# Fitting a helical minibinder to a loop-rich protein surface

A site built largely from loops poses an awkward chemical problem. Nonpolar side chains lie among exposed backbone groups and charges, and a binder has to cover the former without leaving the latter buried and unpaired. Here the site belonged to the anaerobic ribonucleoside-triphosphate reductase-activating protein from Clostridium, and its partner was a 68-residue minibinder.

Target sequence: MGRKIKLIDTIRLIGYNPCSLNEGVGLREVCYIAECTHKCPGCQNEKYWYEEGDLYKIDEVVDKLTKNPITDITISGGDGLTVQYENTLELLKRLKEKCNKNIWLYTGYTWEQLFSLNKAEVLKYIDVIVDGRFEISERDVTLKFRGSSSQRIIDVKESLRENNVKEFKL

Starting binder: MTLEEILKQAIKANLEYNGFDEEEIEEFLAAVDWDRFADAFANGDYDYLYDVYRYYGRRYFRRYFRFR

Backbone model:
């Protein structure tokens, strides 16, 4: 039977950045979702792989992320689409219900994997996804908003409309 | 509050999050042309904001930054 989606009211976080200029366009508040199953070698977020984080009510997180009128939102972490996919999806739904902020999401899955793993519903609630695993052999410190050339910055709405990956124009 | 004041608070919060001390933060905030910074933000000219942050961040906080 498993848990019903209406019982999802909490999410585990390992961090919160009240203002980032490095994790999406503009000034971003960043929510770091606990746990990641990818474990990419050389990942700059290695500390988040195994850390369970602290438990928060989703409405509390929504209130915090929607309070500042000049910031937009980035979901990062570990990887919110791995262990805590359903909780991340509920967070995103409630964010879209409460505000019109621009939302970026980072994941080690590829765009194509989201569809094959039946995780593409999340795409309805975000504007930009940075997909793909960090690859140390493709590390490039000159890249904006990503650590390696193996990652893509994808315009979600454009890509859904075209049924093809469309890179976000920086 | 004014847009400039809100932006100063946001940038201060960013620097605190990244582990800079009060003196380092004060030097950064004093070096920024806030009239121009606020105008750029209001017009969506985020490239200016990134250049200011990168320029001063590298000069004052190099040892605390990871590569970007």
């Amino acid at each position: 039977m498993g848990r019903k989606i209406k019982l999802i009211d909490t999410i585990r976080l390992i961090g919160y950045n009240p203002c980032s200029l490095n994790e999406g366009v503009g000034l971003r508040e960043v929510c770091y979702i606990a746990e990641c199953t990818h474990k990419c070698p050389g990942c700059q977020n290695e500390k988040y792989w195994y850390e369970e984080g602290d438990l928060y009510k989703i409405d509390e997180v929504v209130d915090k992320l929607t309070k500042n009128p000049i910031t937009d939102i980035t979901i990062s972490g570990g990887d919110g689409l791995t262990v805590q996919y359903e909780n991340t999806l509920e967070l995103l739904k409630r964010l879209k219900e409460k505000c019109n902020k621009n939302i970026w999401l980072y994941t080690g899955y590829t765009w194509e994997q989201l569809f094959s793993l039946n995780k593409a519903e999340v795409l309805k609630y975000i504007d930009v996804i940075v997909d793909g695993r960090f690859e140390i052999s493709e590390r490039d410190v000159t890249l904006k908003f990503r650590g390696s050339s193996s990652q893509r910055i994808i315009d979600v709405k454009e890509s859904l409309r075209e049924n093809n990956v469309k890179e976000f124009k920086l | 509050m004014t847009l400039e004041e809100i932006l100063k608070q946001a940038i201060k919060a960013n620097l605190e999050y990244n582990g800079f001390d009060e003196e380092e933060i004060e030097e950064f905030l004093a070096a920024v042309d806030w009239d121009r910074f606020a105008d750029a933000f209001a017009n969506g000219d985020y490239d200016y904001l990134y250049d200011v942050y990168r320029y001063y961040g590298r000069r004052y906080f190099r040892r605390y930054f990871r590569f970007r």

All structures and binding outcomes here were computed, with no measured affinities behind them. At each step, a script made one change to the running best, initially the starting binder.

## Step 1. F41→Y

With F41→Y, in helix 3, the binder was predicted to bind about as well as before, and the change was not kept. Phenylalanine had rested against target L27 and I70. Tyrosine preserved that packing and added a hydrogen bond to the I70 backbone, but the pose shifted and no net benefit emerged.

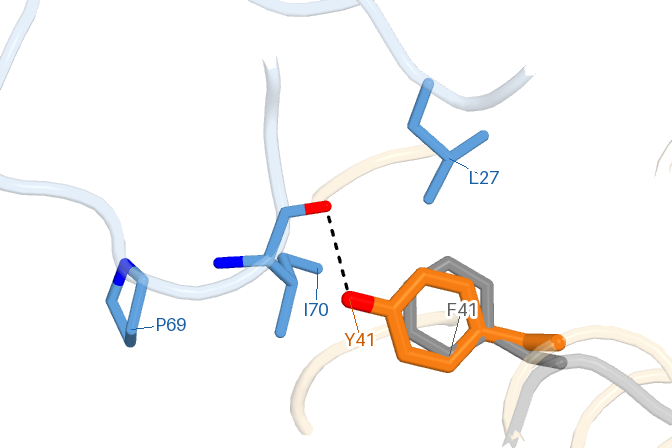
F41→Y beside target L27, P69 and I70, with the old side chain gray, the new one orange and target residues blue. The close-ups each come from a single predicted structure, whose polar contacts are dashed; the discussion ignores those that don't recur across predictions.

## Step 2. Y17→F

Y17→F, in helix 1, left predicted binding much the same, so tyrosine stayed. The ring still lay against target Y16, N17 and P18 and now also met Y32, suggesting that the hydroxyl was dispensable.

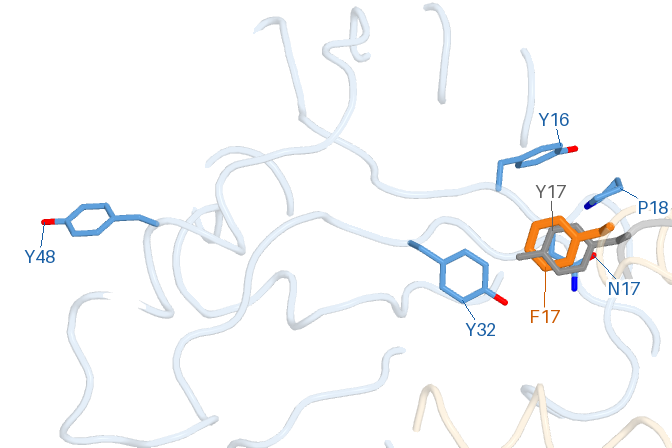
Y17→F with target Y16, N17, P18, Y32 and Y48.

## Step 3. F41→D

The F41→D variant was expected to be a far weaker binder and was discarded. It had no reliable pose to inspect. Aspartate probably failed because it replaced the ring covering target L27 and I70 with a short, charged group that is costly to bury.

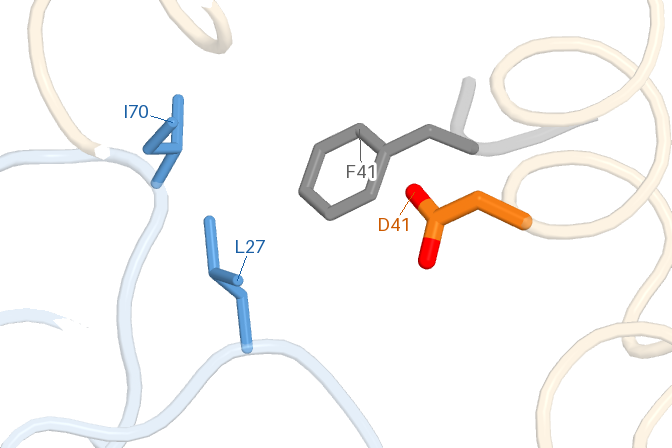
F41→D with target L27 and I70.

## Step 4. F41→V

F41→V was also predicted to bind far worse and was dropped. Again, no dependable pose emerged. Valine is nonpolar, so hydrophobicity alone seemed insufficient. Since tyrosine had been tolerated, spanning target L27 and I70 probably took the reach and broad face of a ring.

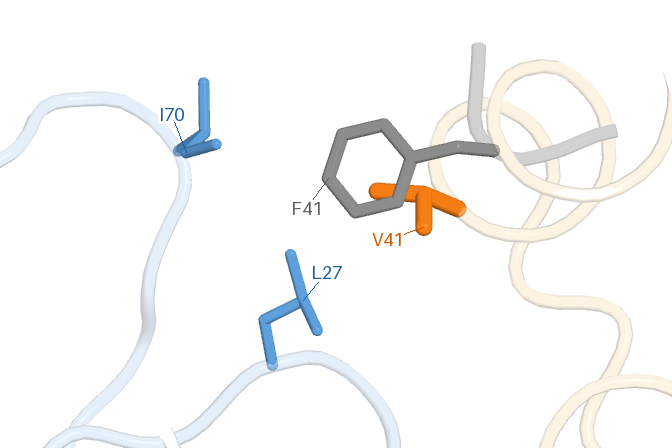
F41→V with target L27 and I70.

## Step 5. I6→M

I6→M, in helix 1, gave a design predicted to bind far better, and it became the running best. Both side chains touched target I70, though flexible, unbranched methionine may have fitted it more comfortably. Elsewhere, binder Y53 gained contact with target N22, and binder Y64 with target R139, so the benefit may have extended beyond the local fit.

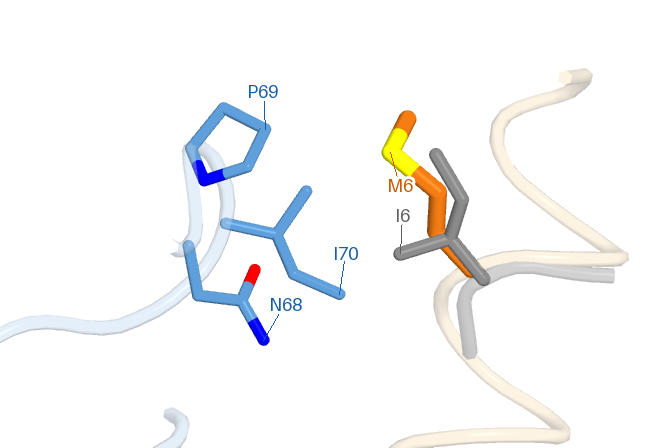
I6→M with target N68, P69 and I70.

## Step 6. F65→M

On the new M6 background, F65→M made no appreciable difference to predicted binding and was left out. In the binder's C-terminal loop, phenylalanine had only grazed target Q44, and methionine found no lasting partner. Binder Y50 and Y64 lost their packing against target K144 and R139, respectively, without evident cost.

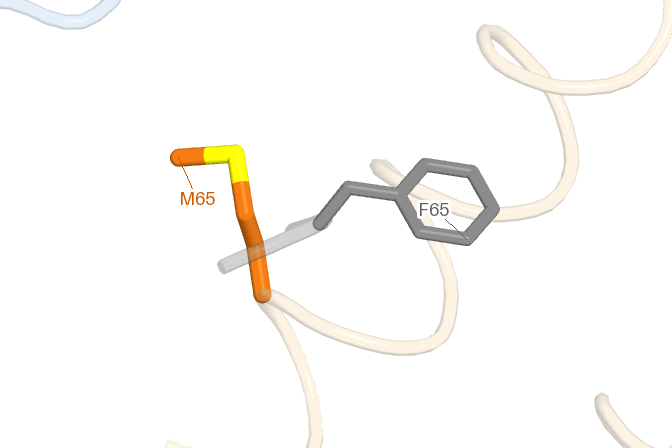
F65→M, with the old binder overlaid on the new pose and no target residue near enough to draw.

## Step 7. Y17→L

A far weaker binder was expected from Y17→L, and it was rejected. Tyrosine had covered target Y16, N17 and P18, whereas the leucine variant could not be placed with confidence. Given that phenylalanine was tolerated, the likely requirement was an aromatic face, which stacks well against proline.

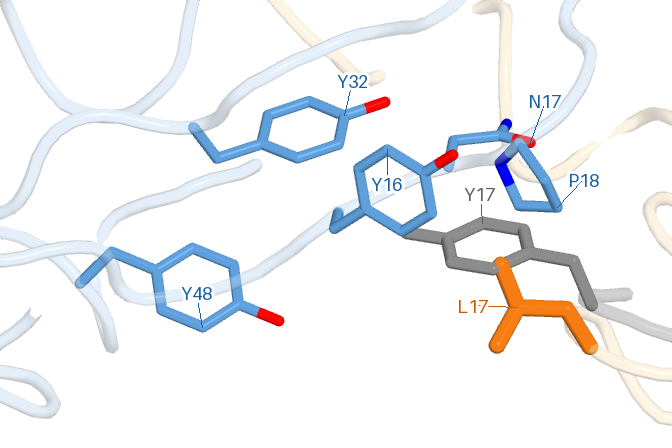
Y17→L with target Y16, N17, P18, Y32 and Y48.

## Step 8. R68→Y

Predicted binding held level after R68→Y, leaving the running best unchanged. The terminal arginine had formed a salt bridge with target D79, hydrogen-bonded to the G78 backbone and touched T107. Tyrosine leaned on target Q44 instead, and binder Y64 lost target R139. Those polar interactions may have been worth little, as often happens where water competes for them.

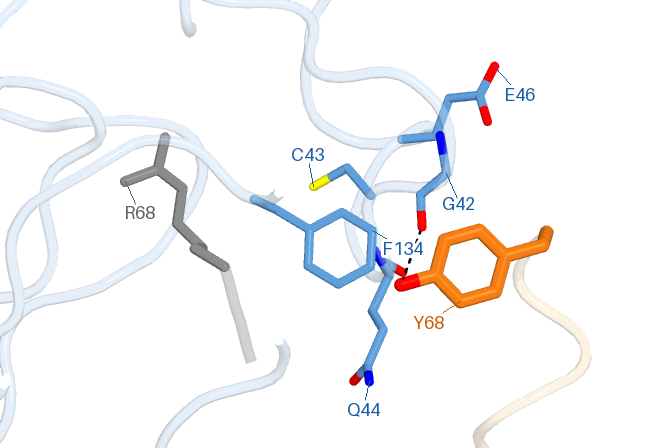
R68→Y with target G42, C43, Q44, E46 and F134, the old binder overlaid on the new pose.

## Step 9. F67→V

F67→V was predicted to bind neither better nor worse and was not adopted. In the running best, this loop phenylalanine touched target N22, E23, Y106, F145 and R146, while its backbone hydrogen-bonded to Q44. Valine retained only the backbone bond and the R146 contact; binder Y53 also lost target N22, and binder Y64 lost target R139. The contacts did not explain why so much packing was expendable.

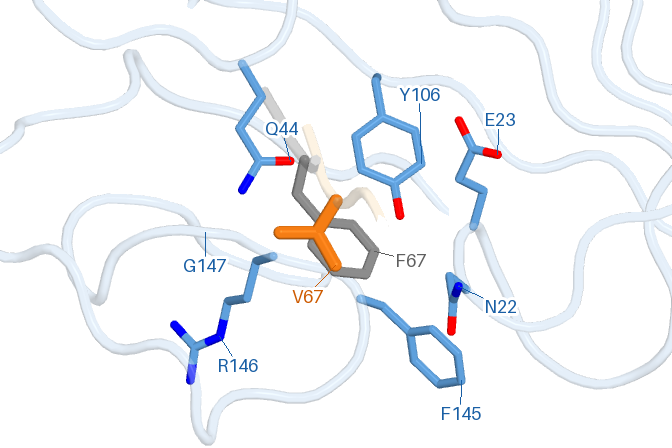
F67→V with target N22, E23, Q44, Y106, F145, R146 and G147.

## Step 10. F67→Y

The F67→Y design was likewise expected to be a comparable binder, so phenylalanine remained. Tyrosine held none of the old contacts consistently, and binder Y64 again parted from target R139. Together with the valine result, this suggested a loosely placed tail that contributed little.

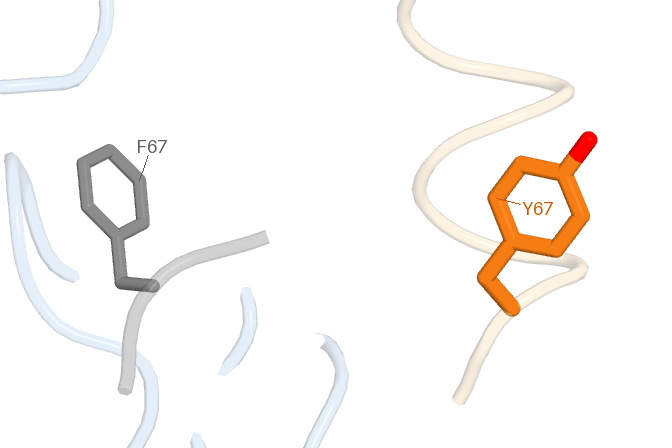
F67→Y, with the old binder overlaid on the new pose and no target residue within drawing range.

## Step 11. Y53→L

In helix 4, Y53→L left predicted affinity about where it was and was passed over. Leucine kept target L21 but gave up N22. Binder M6 gained target P69, and binder Y50 traded packing on target K144 for a hydrogen bond to the G26 backbone. Meanwhile, binder I11 and Y17 lost target L21 and Y16, respectively. The gains and losses may have cancelled.

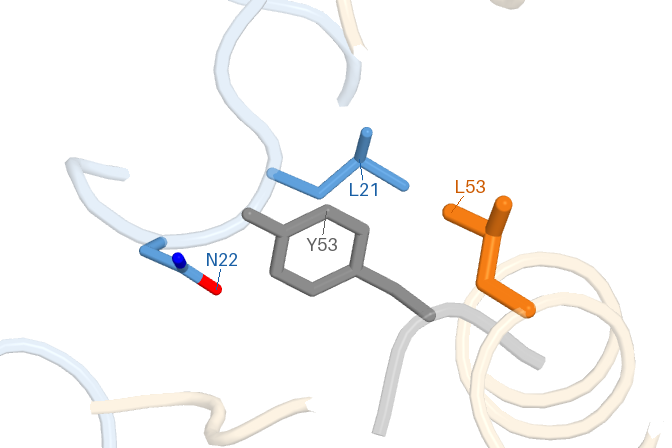
Y53→L with target L21 and N22.

## Step 12. R66→I

R66→I brought no clear shift in predicted binding and was not retained. A hydrogen bond from the binder's backbone to target Q44 gave way to packing on that residue. Binder R68 gained hydrogen bonds to target S76 and G147, the latter between backbones, while binder Y53 and Y64 lost target N22 and R139, respectively. The tail seemed to have several equivalent arrangements.

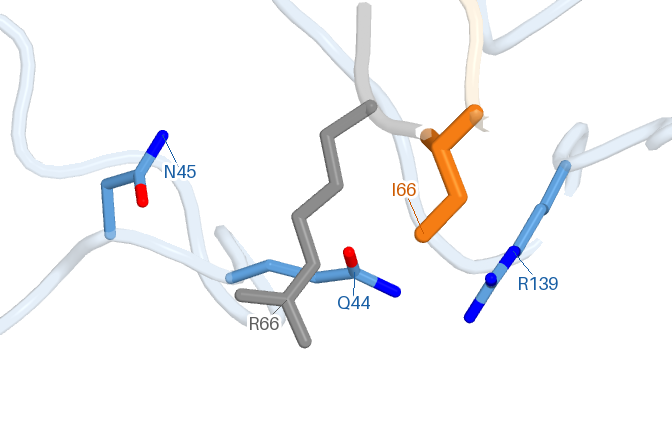
R66→I with target Q44, N45 and R139.

## Step 13. Y64→Q

After Y64→Q, the design was predicted to bind much like the running best, which stayed in place. Tyrosine had hydrogen-bonded to target Q44 and lain against Q44, R139 and V141. Glutamine made no persistent contact, and binder Y53 lost target N22. Evidently the Y64 contact gained in step 5 was not needed to sustain that improvement.

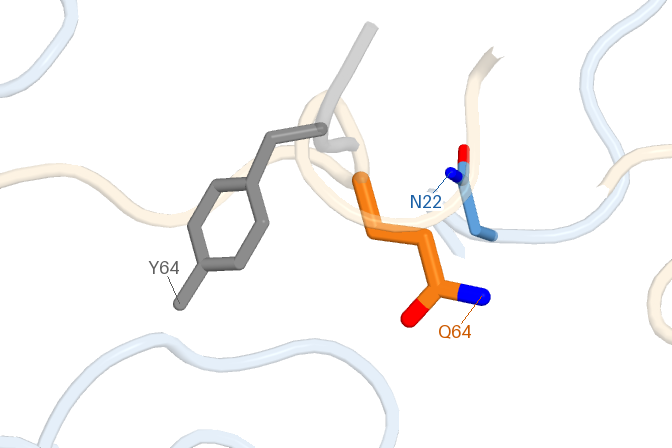
Y64→Q with target N22, the old binder overlaid on the new pose.

## Step 14. Y53→W

Y53→W was expected to make a stronger binder, and it joined M6 in the running best. Tryptophan met target L21 and N22 just as tyrosine had, while binder L49 gained target L27 and binder Y64 lost target R139. Leucine had merely matched tyrosine here, so the broader indole may have covered this patch more fully than either, or seated helix 4 better.

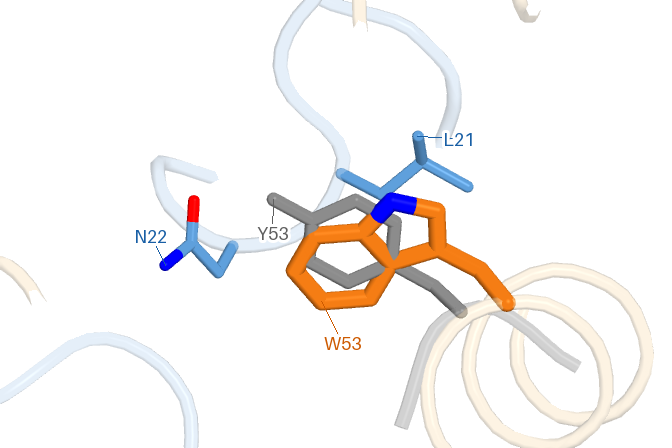
Y53→W with target L21 and N22.

## Step 15. E27→A

Made on the design carrying M6 and W53, E27→A was neutral for predicted binding and was set aside. Neither side chain at this helix 2 position engaged the target steadily, which probably explains why removing the charge mattered so little.

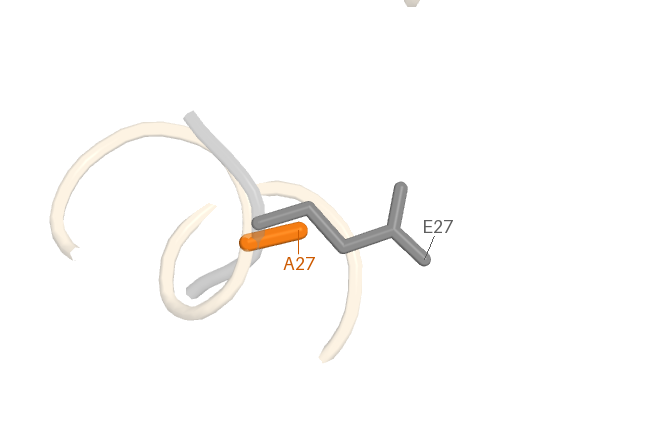
E27→A, with no target residue close enough to draw.

## Step 16. Y56→S

Y56→S yielded a binder of similar predicted strength and was not carried forward. Although it shared helix 4 with W53, position 56 had no regular target contact as either tyrosine or serine. A ring's value seemed to depend on where it pointed.

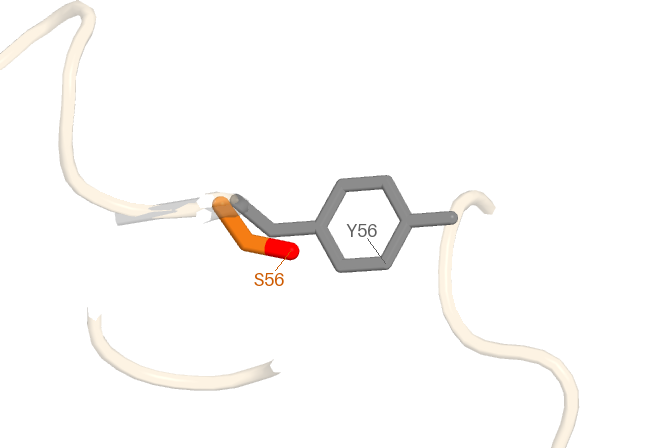
Y56→S, with no target residue near enough to show.

## Step 17. A10→G

With A10→G, in helix 1, the design was predicted to bind worse, so alanine stayed. Its methyl group had sat against target C19, which glycine scarcely reached, and binder Y50 also lost target L21. Glycine probably left a small gap and may have loosened the helix as well.

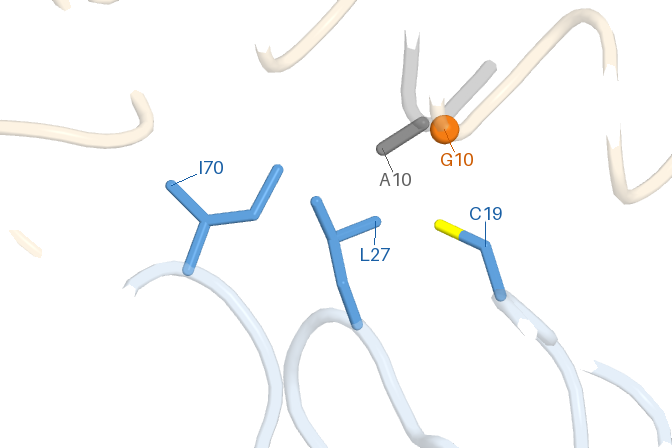
A10→G with target C19, L27 and I70.

## The resulting design and what the target favored

The overall best design carried I6→M and Y53→W. It was predicted to bind far better than the starting binder, with a confidently modelled interface.

Final binder: MTLEEMLKQAIKANLEYNGFDEEEIEEFLAAVDWDRFADAFANGDYDYLYDVWRYYGRRYFRRYFRFR

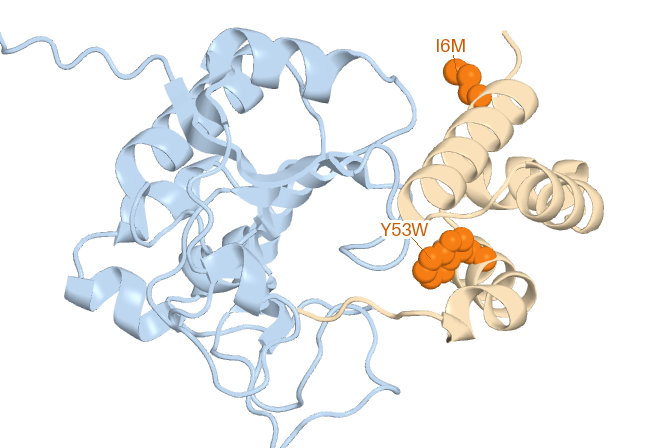
The whole final complex, with the target pale blue, the binder pale orange and side chains that differ from the start as orange spheres.

The predictions favored a largely nonpolar face built from binder helices 1, 3 and 4. On helix 1, that meant flexible methionine at position 6 against target I70, alanine at 10 against target C19, and tyrosine or phenylalanine at 17 over target N17 and P18. Position 41 called for an aromatic ring across target L27 and I70, and position 53 did best with tryptophan against target L21 and N22.

Other binder residues completed the modelled interface, though their preferences went untested. L7, I11 and L49 met target I70, L21 and L27, respectively. Binder Y46 covered target V25 and G26, and binder Y50 lay against target L21, N22, K144 and F145. Binder N14 hydrogen-bonded to the target's C19 backbone, and binder D47 formed a salt bridge with target K144.

Changes in the binder's tail, or at positions 27 and 56, offered no predicted advantage, and an added hydrogen bond did not guarantee one. The predictions argued against glycine at position 10 and, most strongly, against replacing the rings at 17 and 41 with smaller aliphatic side chains or, at 41, a short charged one.